The target is an SGNH hydrolase-type esterase domain-containing protein from Enterococcus.

Target sequence: MHIYLSGDSLIARHEGYQQPILNHLLKEKDASIKITNTAVPGINSQQFLHQYNKLGPNQNFDYLVVLLGTNDLATHKQISLEQFKININEIITRLLKRYHSQQIILVSPPPVDENKQQFRTNHLVLTYSKILEEECIAYNLKFLSLYQLLSNQEVPVTQLLQGTLDDGLHFGETAYSIFSDALYELFVECKY

Starting nanobody, numbered sequentially along the chain: QVQLVESGGGSVQAGGSLRLSCAASGVTSSTNSLGWFRQAPGKQREFVAAILLSNGSTYYADSVKGRFTITRDNAKNTMYLQMDSLKPEDTAVYYCNAYRRRSAYSNRNYWGQGTQVTVSS

Co-folded model of the target and the binder:
Amino acid sequence: MHIYLSGDSLIARHEGYQQPILNHLLKEKDASIKITNTAVPGINSQQFLHQYNKLGPNQNFDYLVVLLGTNDLATHKQISLEQFKININEIITRLLKRYHSQQIILVSPPPVDENKQQFRTNHLVLTYSKILEEECIAYNLKFLSLYQLLSNQEVPVTQLLQGTLDDGLHFGETAYSIFSDALYELFVECKY
Amino acid sequence: QVQLVESGGGSVQAGGSLRLSCAASGVTSSTNSLGWFRQAPGKQREFVAAILLSNGSTYYADSVKGRFTITRDNAKNTMYLQMDSLKPEDTAVYYCNAYRRRSAYSNRNYWGQGTQVTVSS
Repeated sequence: MHIYLSGDSLIARHEGYQQPILNHLLKEKDASIKITNTAVPGINSQQFLHQYNKLGPNQNFDYLVVLLGTNDLATHKQISLEQFKININEIITRLLKRYHSQQIILVSPPPVDENKQQFRTNHLVLTYSKILEEECIAYNLKFLSLYQLLSNQEVPVTQLLQGTLDDGLHFGETAYSIFSDALYELFVECKY
Repeated sequence: QVQLVESGGGSVQAGGSLRLSCAASGVTSSTNSLGWFRQAPGKQREFVAAILLSNGSTYYADSVKGRFTITRDNAKNTMYLQMDSLKPEDTAVYYCNAYRRRSAYSNRNYWGQGTQVTVSS
């Protein structure tokens, strides 16, 4: 199984490992998994589109995983909601030229600890995540809400958000384990 | 269970019109969208149009914008695709689709069996 992973720092981070922690955790679940990870810390949807020829998928993959929006919603460098929708729509239509809709998984931004985050609120996370969800529903893509996934655990979300940066955004290994489990379930899900 | 049955396919000359219907049973408030996909011989199944059930927003592939119109009759649980200004490139099997979100990451797709549309030059 060959997986394309891309997005921002949430996909790119190592969290103490010798490679991106998602790469490590997914290969640990299934040793046959091969990963192409093109994630760029700090990237937003507009920068991803601008660099699509470099960062976008360019070979056969079984699944494509893209997490964008975390930097789009940040108030100090915000991409407007309308422009975010335009950018996401264009990314999806480019992907659909080469890949089936059910090979494409969009991942929305995680919850944030508002006591630590100066430029991000959970209202903004939910607002931008709704655009991603609606686009996935419209185009029949797979969608993963990190907000719902991490907020519905028995462990308090603020504890899950304690990664090595401790900044209320970049979550720790427990949250990555939950995230990688959800992704793997999407990879092995039978189409109906 | 969601069940989808397409009808209205057929043969037309280029420039003509067809109206496809999709009778959708088992559609509940948990169903997020109804839509149309198509598959031409030797090609991948591609998106055509969709309508979101929460707010009625419509989406179209670039290749059909301005020529195709998706609508829904809530009373009859029927979705329609009005296809105008048809081109030979629109020749395909057209599939009705329903999309349902179930959880943070669980999604389900329901498909009809398809209806053939053939456009002659």

All structures and effects described here are computed from models of the binding interface, not measured.

## Variant 1: Y99F

When introduced into this binder, Y99F impairs predicted binding. Y99, in CDR3, rests against the target's I137 and N140 and hydrogen-bonds to the backbone of L141. Phenylalanine lacks the hydroxyl and keeps only the I137 contact. Elsewhere, binder F47 reaches target A138, but binder S33 loses its bond to the I137 backbone. The hydroxyl probably anchors the ring, so the starting design remains the template.

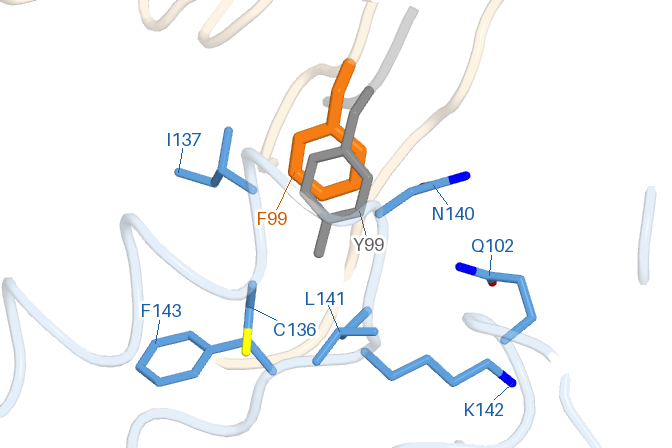
Y99F near target I137, N140 and L141, with the old side chain in gray, the new one in orange and target residues in blue. Throughout, dashed lines are the polar contacts of just the one model drawn; only those that persist from model to model count as bonds in the text.

## Variant 2: N109G

The N109G variant should bind the target much less tightly than the template. N109, in CDR3, hydrogen-bonds to the target's Q102 and N140. With glycine there, the nanobody can no longer be placed reliably on the target. Losing the amide and making the loop more flexible could both contribute. N109 stays.

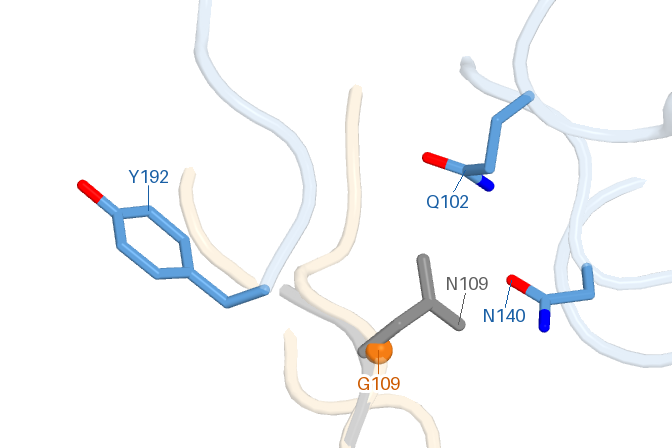
N109G laid onto the earlier design's pose, near target Q102 and N140.

## Variant 3: A104I

Versus the template, the A104I variant is probably a far weaker binder. A104, in CDR3, forms a backbone-to-backbone hydrogen bond with target S145 and lies against Q148 and L149. Isoleucine yields no dependable model of the complex. Such a bond needs the chains close together, which a bulky, branched side chain may hinder. The template keeps alanine.

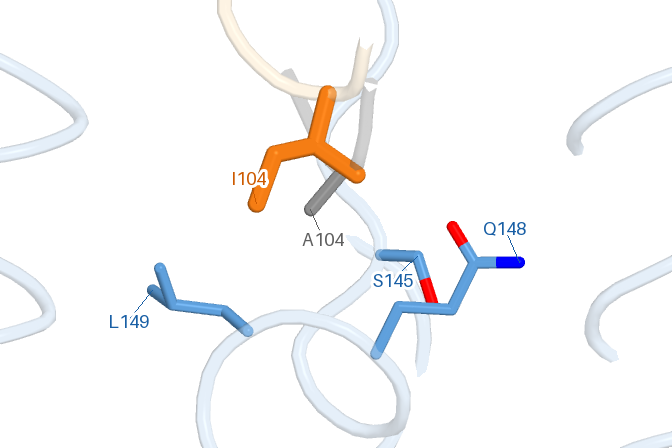
A104I beside target S145, Q148 and L149.

## Variant 4: T31L

The replacement T31L greatly improves predicted binding. Neither threonine nor leucine makes a lasting target contact at this CDR1 position. The one gain is in CDR2, where binder N55 now hydrogen-bonds to target E134. Leucine may influence how the neighboring loops sit, but the contacts do not really explain so large an effect. This variant becomes the template.

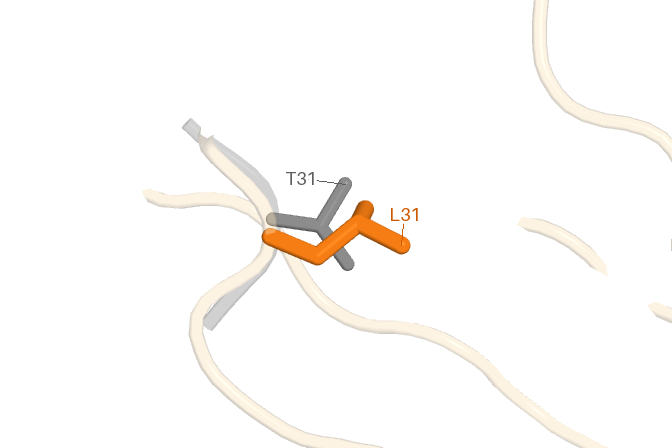
T31L, with no target residue close enough to be drawn.

## Variant 5: Y59N

The Y59N variant is expected to bind much less tightly than the template. Y59, in CDR2, lies across the target's K85, A138 and Y139 and hydrogen-bonds to E135. The shorter asparagine still touches A138 and Y139, and bonds to the latter, but reaches neither K85 nor E135.

Nearby, binder A50 loses A138, and L52 and N55 both lose E134. New hydrogen bonds from the backbone of binder R45 to target H100, and from binder N97 to target N140, do not compensate. The large ring seems to help seat CDR2 against the target helix, and it is retained.

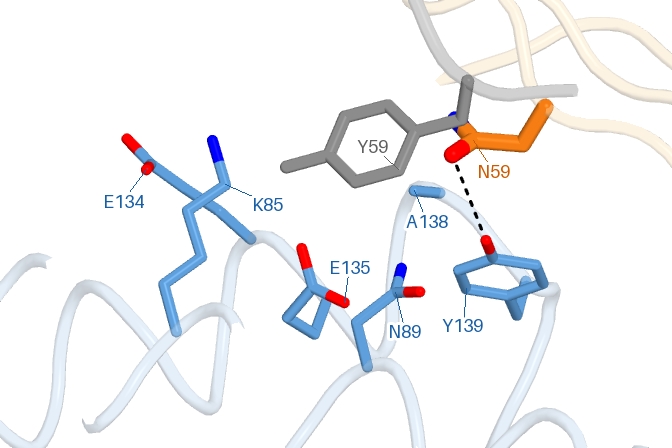
Y59N near target K85, E135, A138 and Y139.

## Variant 6: A104V

Compared with the template, A104V probably makes a far weaker binder. Alanine's backbone bond to target S145 and its fit against Q148 and L149 give way to an uncertain binding arrangement. Valine is smaller than isoleucine, but it also branches right next to the backbone, which may be awkward on such a close approach. A104 stays.

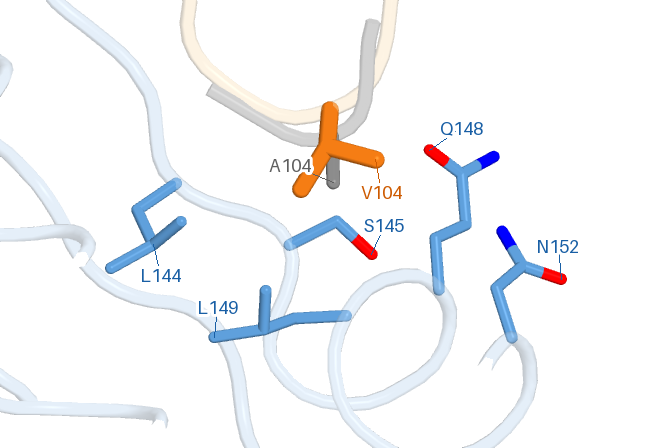
A104V with target S145, Q148 and L149 nearby.

## Variant 7: S33I

In this binder, S33I is predicted to impair binding severely. S33, in CDR1, hydrogen-bonds to the backbone of target I137. Isoleucine has no hydroxyl and takes up much more room, and the model finds no convincing placement for the nanobody. Crowding against the target helix is a plausible cause, though this variant cannot separate it from the lost bond. The template is unchanged.

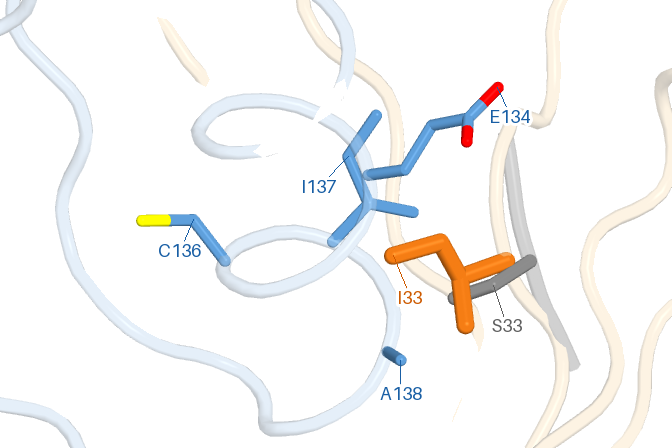
S33I laid onto the earlier design's pose, near target I137 and A138.

## Variant 8: Y99R

The Y99R variant should bind far less tightly than the template. Tyrosine contacts the target's I137 and N140 and bonds to the L141 backbone, whereas arginine leaves the complex without a trustworthy model. Arginine can donate hydrogen bonds, but a flexible, charged chain is probably a poor substitute for a rigid ring that holds its donor in place. Y99 is kept.

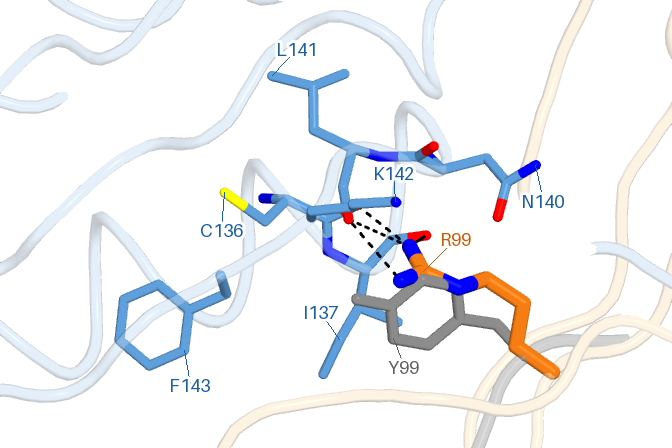
Y99R near target I137, N140 and L141.

## Variant 9: A50D

Next to the template, the A50D variant is likely a much weaker binder. The methyl group of A50, in CDR2, meets target A138. With aspartate, no reliable bound structure emerges. A carboxylate is costly to strip of water, and the opposing alanine side chain offers it neither a countercharge nor a hydrogen bond, which may explain the result. Alanine remains.

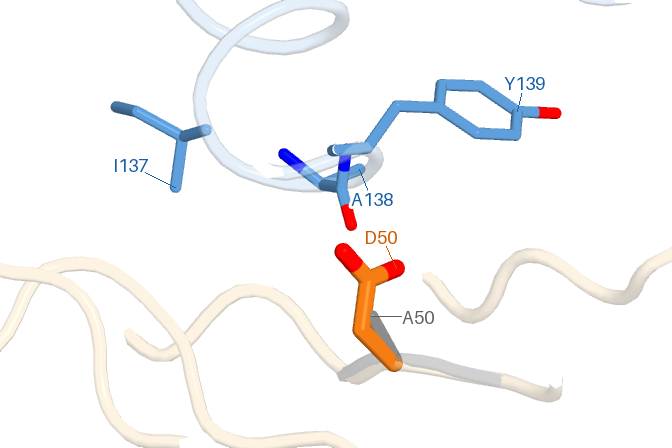
A50D laid onto the earlier design's pose, near target I137, A138 and Y139.

## Variant 10: N107Q

Introducing N107Q improves predicted binding. N107, in CDR3, only grazes the target's K142, F143 and E189. Glutamine settles against K142 and hydrogen-bonds to the backbone of F143. The amide chemistry is the same, so the extra methylene probably supplies the reach needed to engage this strand. The template now carries T31L and N107Q.

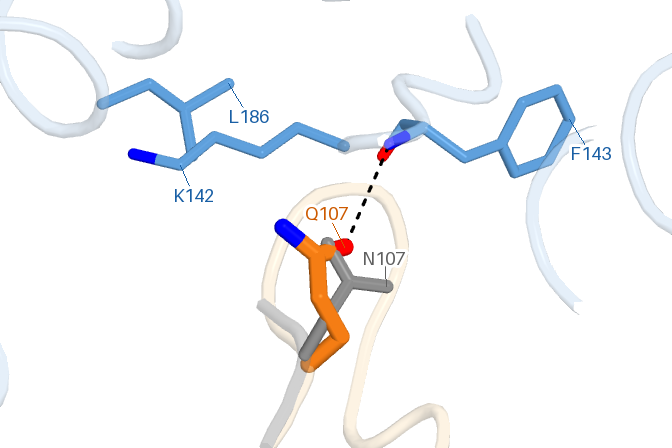
N107Q near target K142, F143 and L186.

## Variant 11: R101H

The R101H variant is expected to bind much less tightly than the template. R101, in CDR3, lies along the target's E133, I137 and F143, forms a salt bridge with E133 and hydrogen-bonds to Q148. Histidine keeps only the F143 contact. Being shorter and mostly uncharged at neutral pH, it apparently cannot link the acidic E133 to Q148 as arginine does. R101 stays.

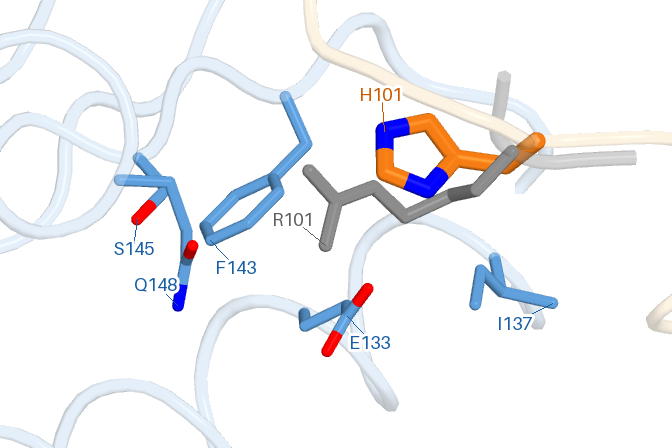
R101H among target E133, I137, F143 and Q148.

## Variant 12: S33G

Versus the template, the S33G variant is probably the stronger binder. Serine's hydrogen bond to the backbone of target I137 disappears, and glycine only brushes that residue, so no new contact accounts for the gain. Taken with S33I, this suggests that small size or backbone freedom matters more here than the bond. S33G joins T31L and N107Q in the template.

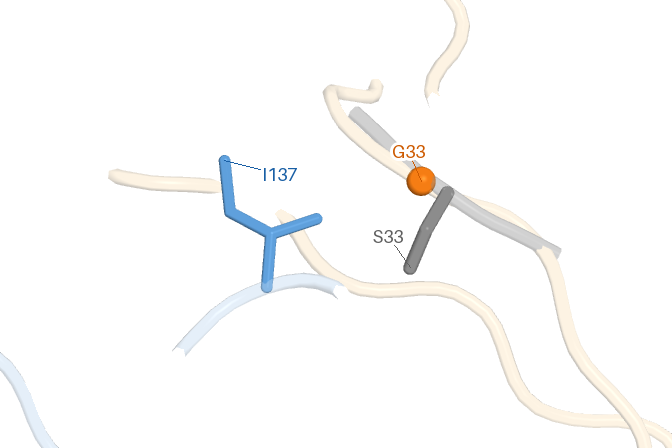
S33G beside target I137.

## Variant 13: A104V

When introduced into the updated template, A104V impairs predicted binding. This time the complex can be modelled. Valine preserves alanine's backbone bond to target S145 and its contacts with Q148 and L149, and also presses against S145. No lost contact explains the decline. The penalty is milder than before, but all the branched replacements here are consistent with a tight space that suits alanine, which is retained.

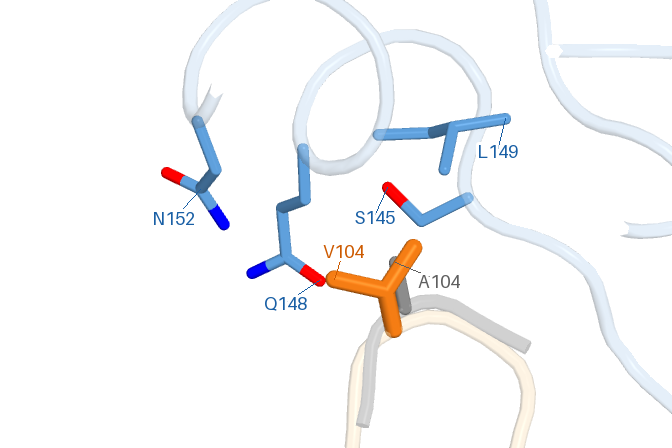
A104V next to target S145, Q148, L149 and N152.

## Variant 14: Y99R

On this template, the Y99R variant should bind far less tightly. Y99 now contacts target C136 as well as I137 and N140, and still bonds to the L141 backbone. Arginine touches I137, A138 and N140 and bonds to the backbones of I137 and A138, giving up C136 and L141. Those new bonds apparently cannot replace the fit of the ring and its link to the strand. Tyrosine stays.

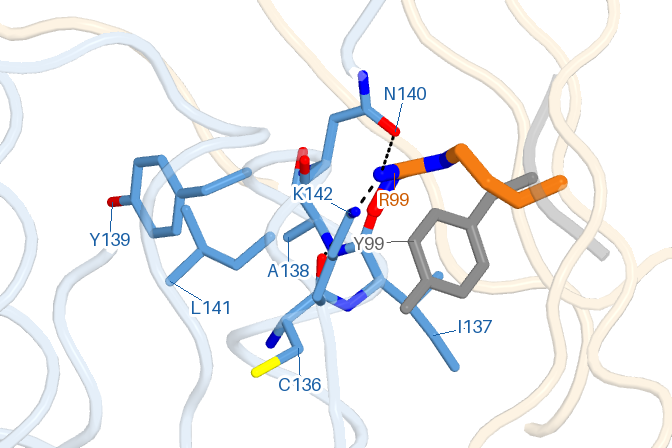
Y99R near target C136, I137, A138, N140 and L141.

## Variant 15: Y105M

Relative to the template, Y105M probably gives a much weaker binder. Y105, in CDR3, sits in a largely hydrophobic patch formed by the target's L144, L149, A182, E185 and L186, and hydrogen-bonds to E185. Methionine still touches A182, E185 and L186, but loses L144, L149 and the bond. Hydrophobicity alone seems insufficient, although the roles of ring and hydroxyl are not separated here. Y105 is kept.

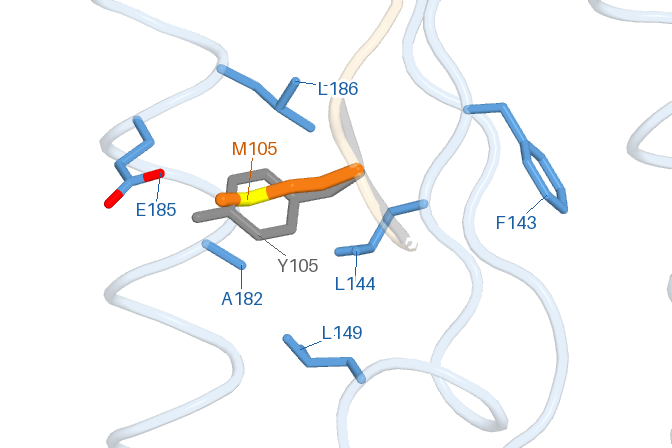
Y105M among target L144, L149, A182, E185 and L186.

## Variant 16: Y99F

In the current template, Y99F strongly impairs predicted binding. Phenylalanine contacts the target's I137 and A138, but loses tyrosine's contacts with C136 and N140 and its bond to the L141 backbone. The template is left as it is.

The changes also spread. Binder Y59 gains contact with E135 and R101 with I137, but N55 loses its bond to E134, and R101 loses its close fit against E133 and its bond to Q148. As in the first variant, the hydroxyl appears to position the ring, and perhaps the surrounding loops too.

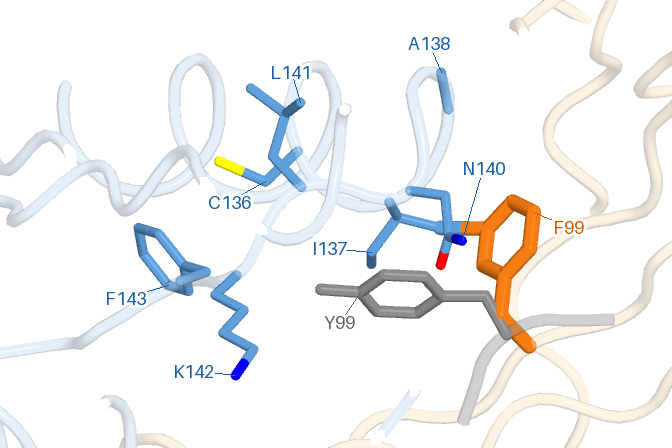
Y99F near target C136, I137, A138, N140 and L141.

## The resulting design

The best design carries T31L, S33G and N107Q. It is predicted to bind far better than the starting nanobody, and its interface is modelled with confidence.

Final sequence: QVQLVESGGGSVQAGGSLRLSCAASGVTSSLNGLGWFRQAPGKQREFVAAILLSNGSTYYADSVKGRFTITRDNAKNTMYLQMDSLKPEDTAVYYCNAYRRRSAYSQRNYWGQGTQVTVSS

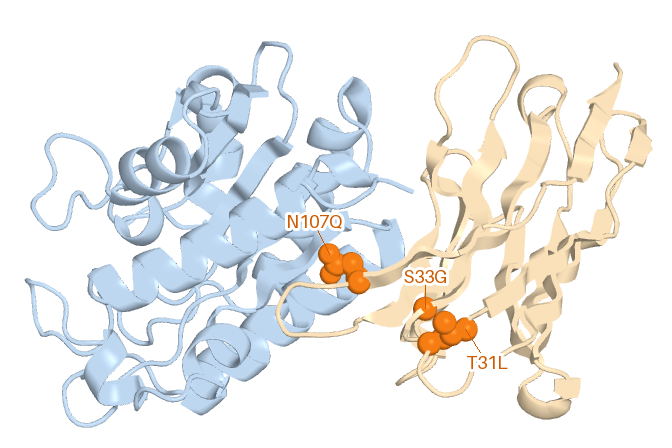
The whole final complex, with the target in pale blue, the binder in pale orange and side chains that differ from the start as orange spheres.

## What the target wants from a binder

The predictions favor a binder that covers the target's E133–Y139 helical stretch, the N140 loop and the following strand, and reaches the hydrophobic patch around L149 and L186. CDR3 carries much of this. It does best with tyrosine at 99 to bond to the L141 backbone, arginine at 101 for E133 and Q148, and tyrosine at 105 to fill the patch and bond to E185. Amides suit the polar sites, with Q107 reaching the F143 backbone and N109 meeting Q102 and N140.

In CDR2, the models favor the broad ring of Y59 over target A138 and Y139. Close approaches call for small binder residues: glycine at 33, alanine at 50 and alanine at 104. Leucine at 31 is favored too, though it makes no steady contact with the target.

The predictions argue against branched side chains at 33 or 104, an acid facing target A138, and replacements that strip the hydroxyl, ring, charge or amide from the main contact residues. Extra contacts help only when the existing fit survives them.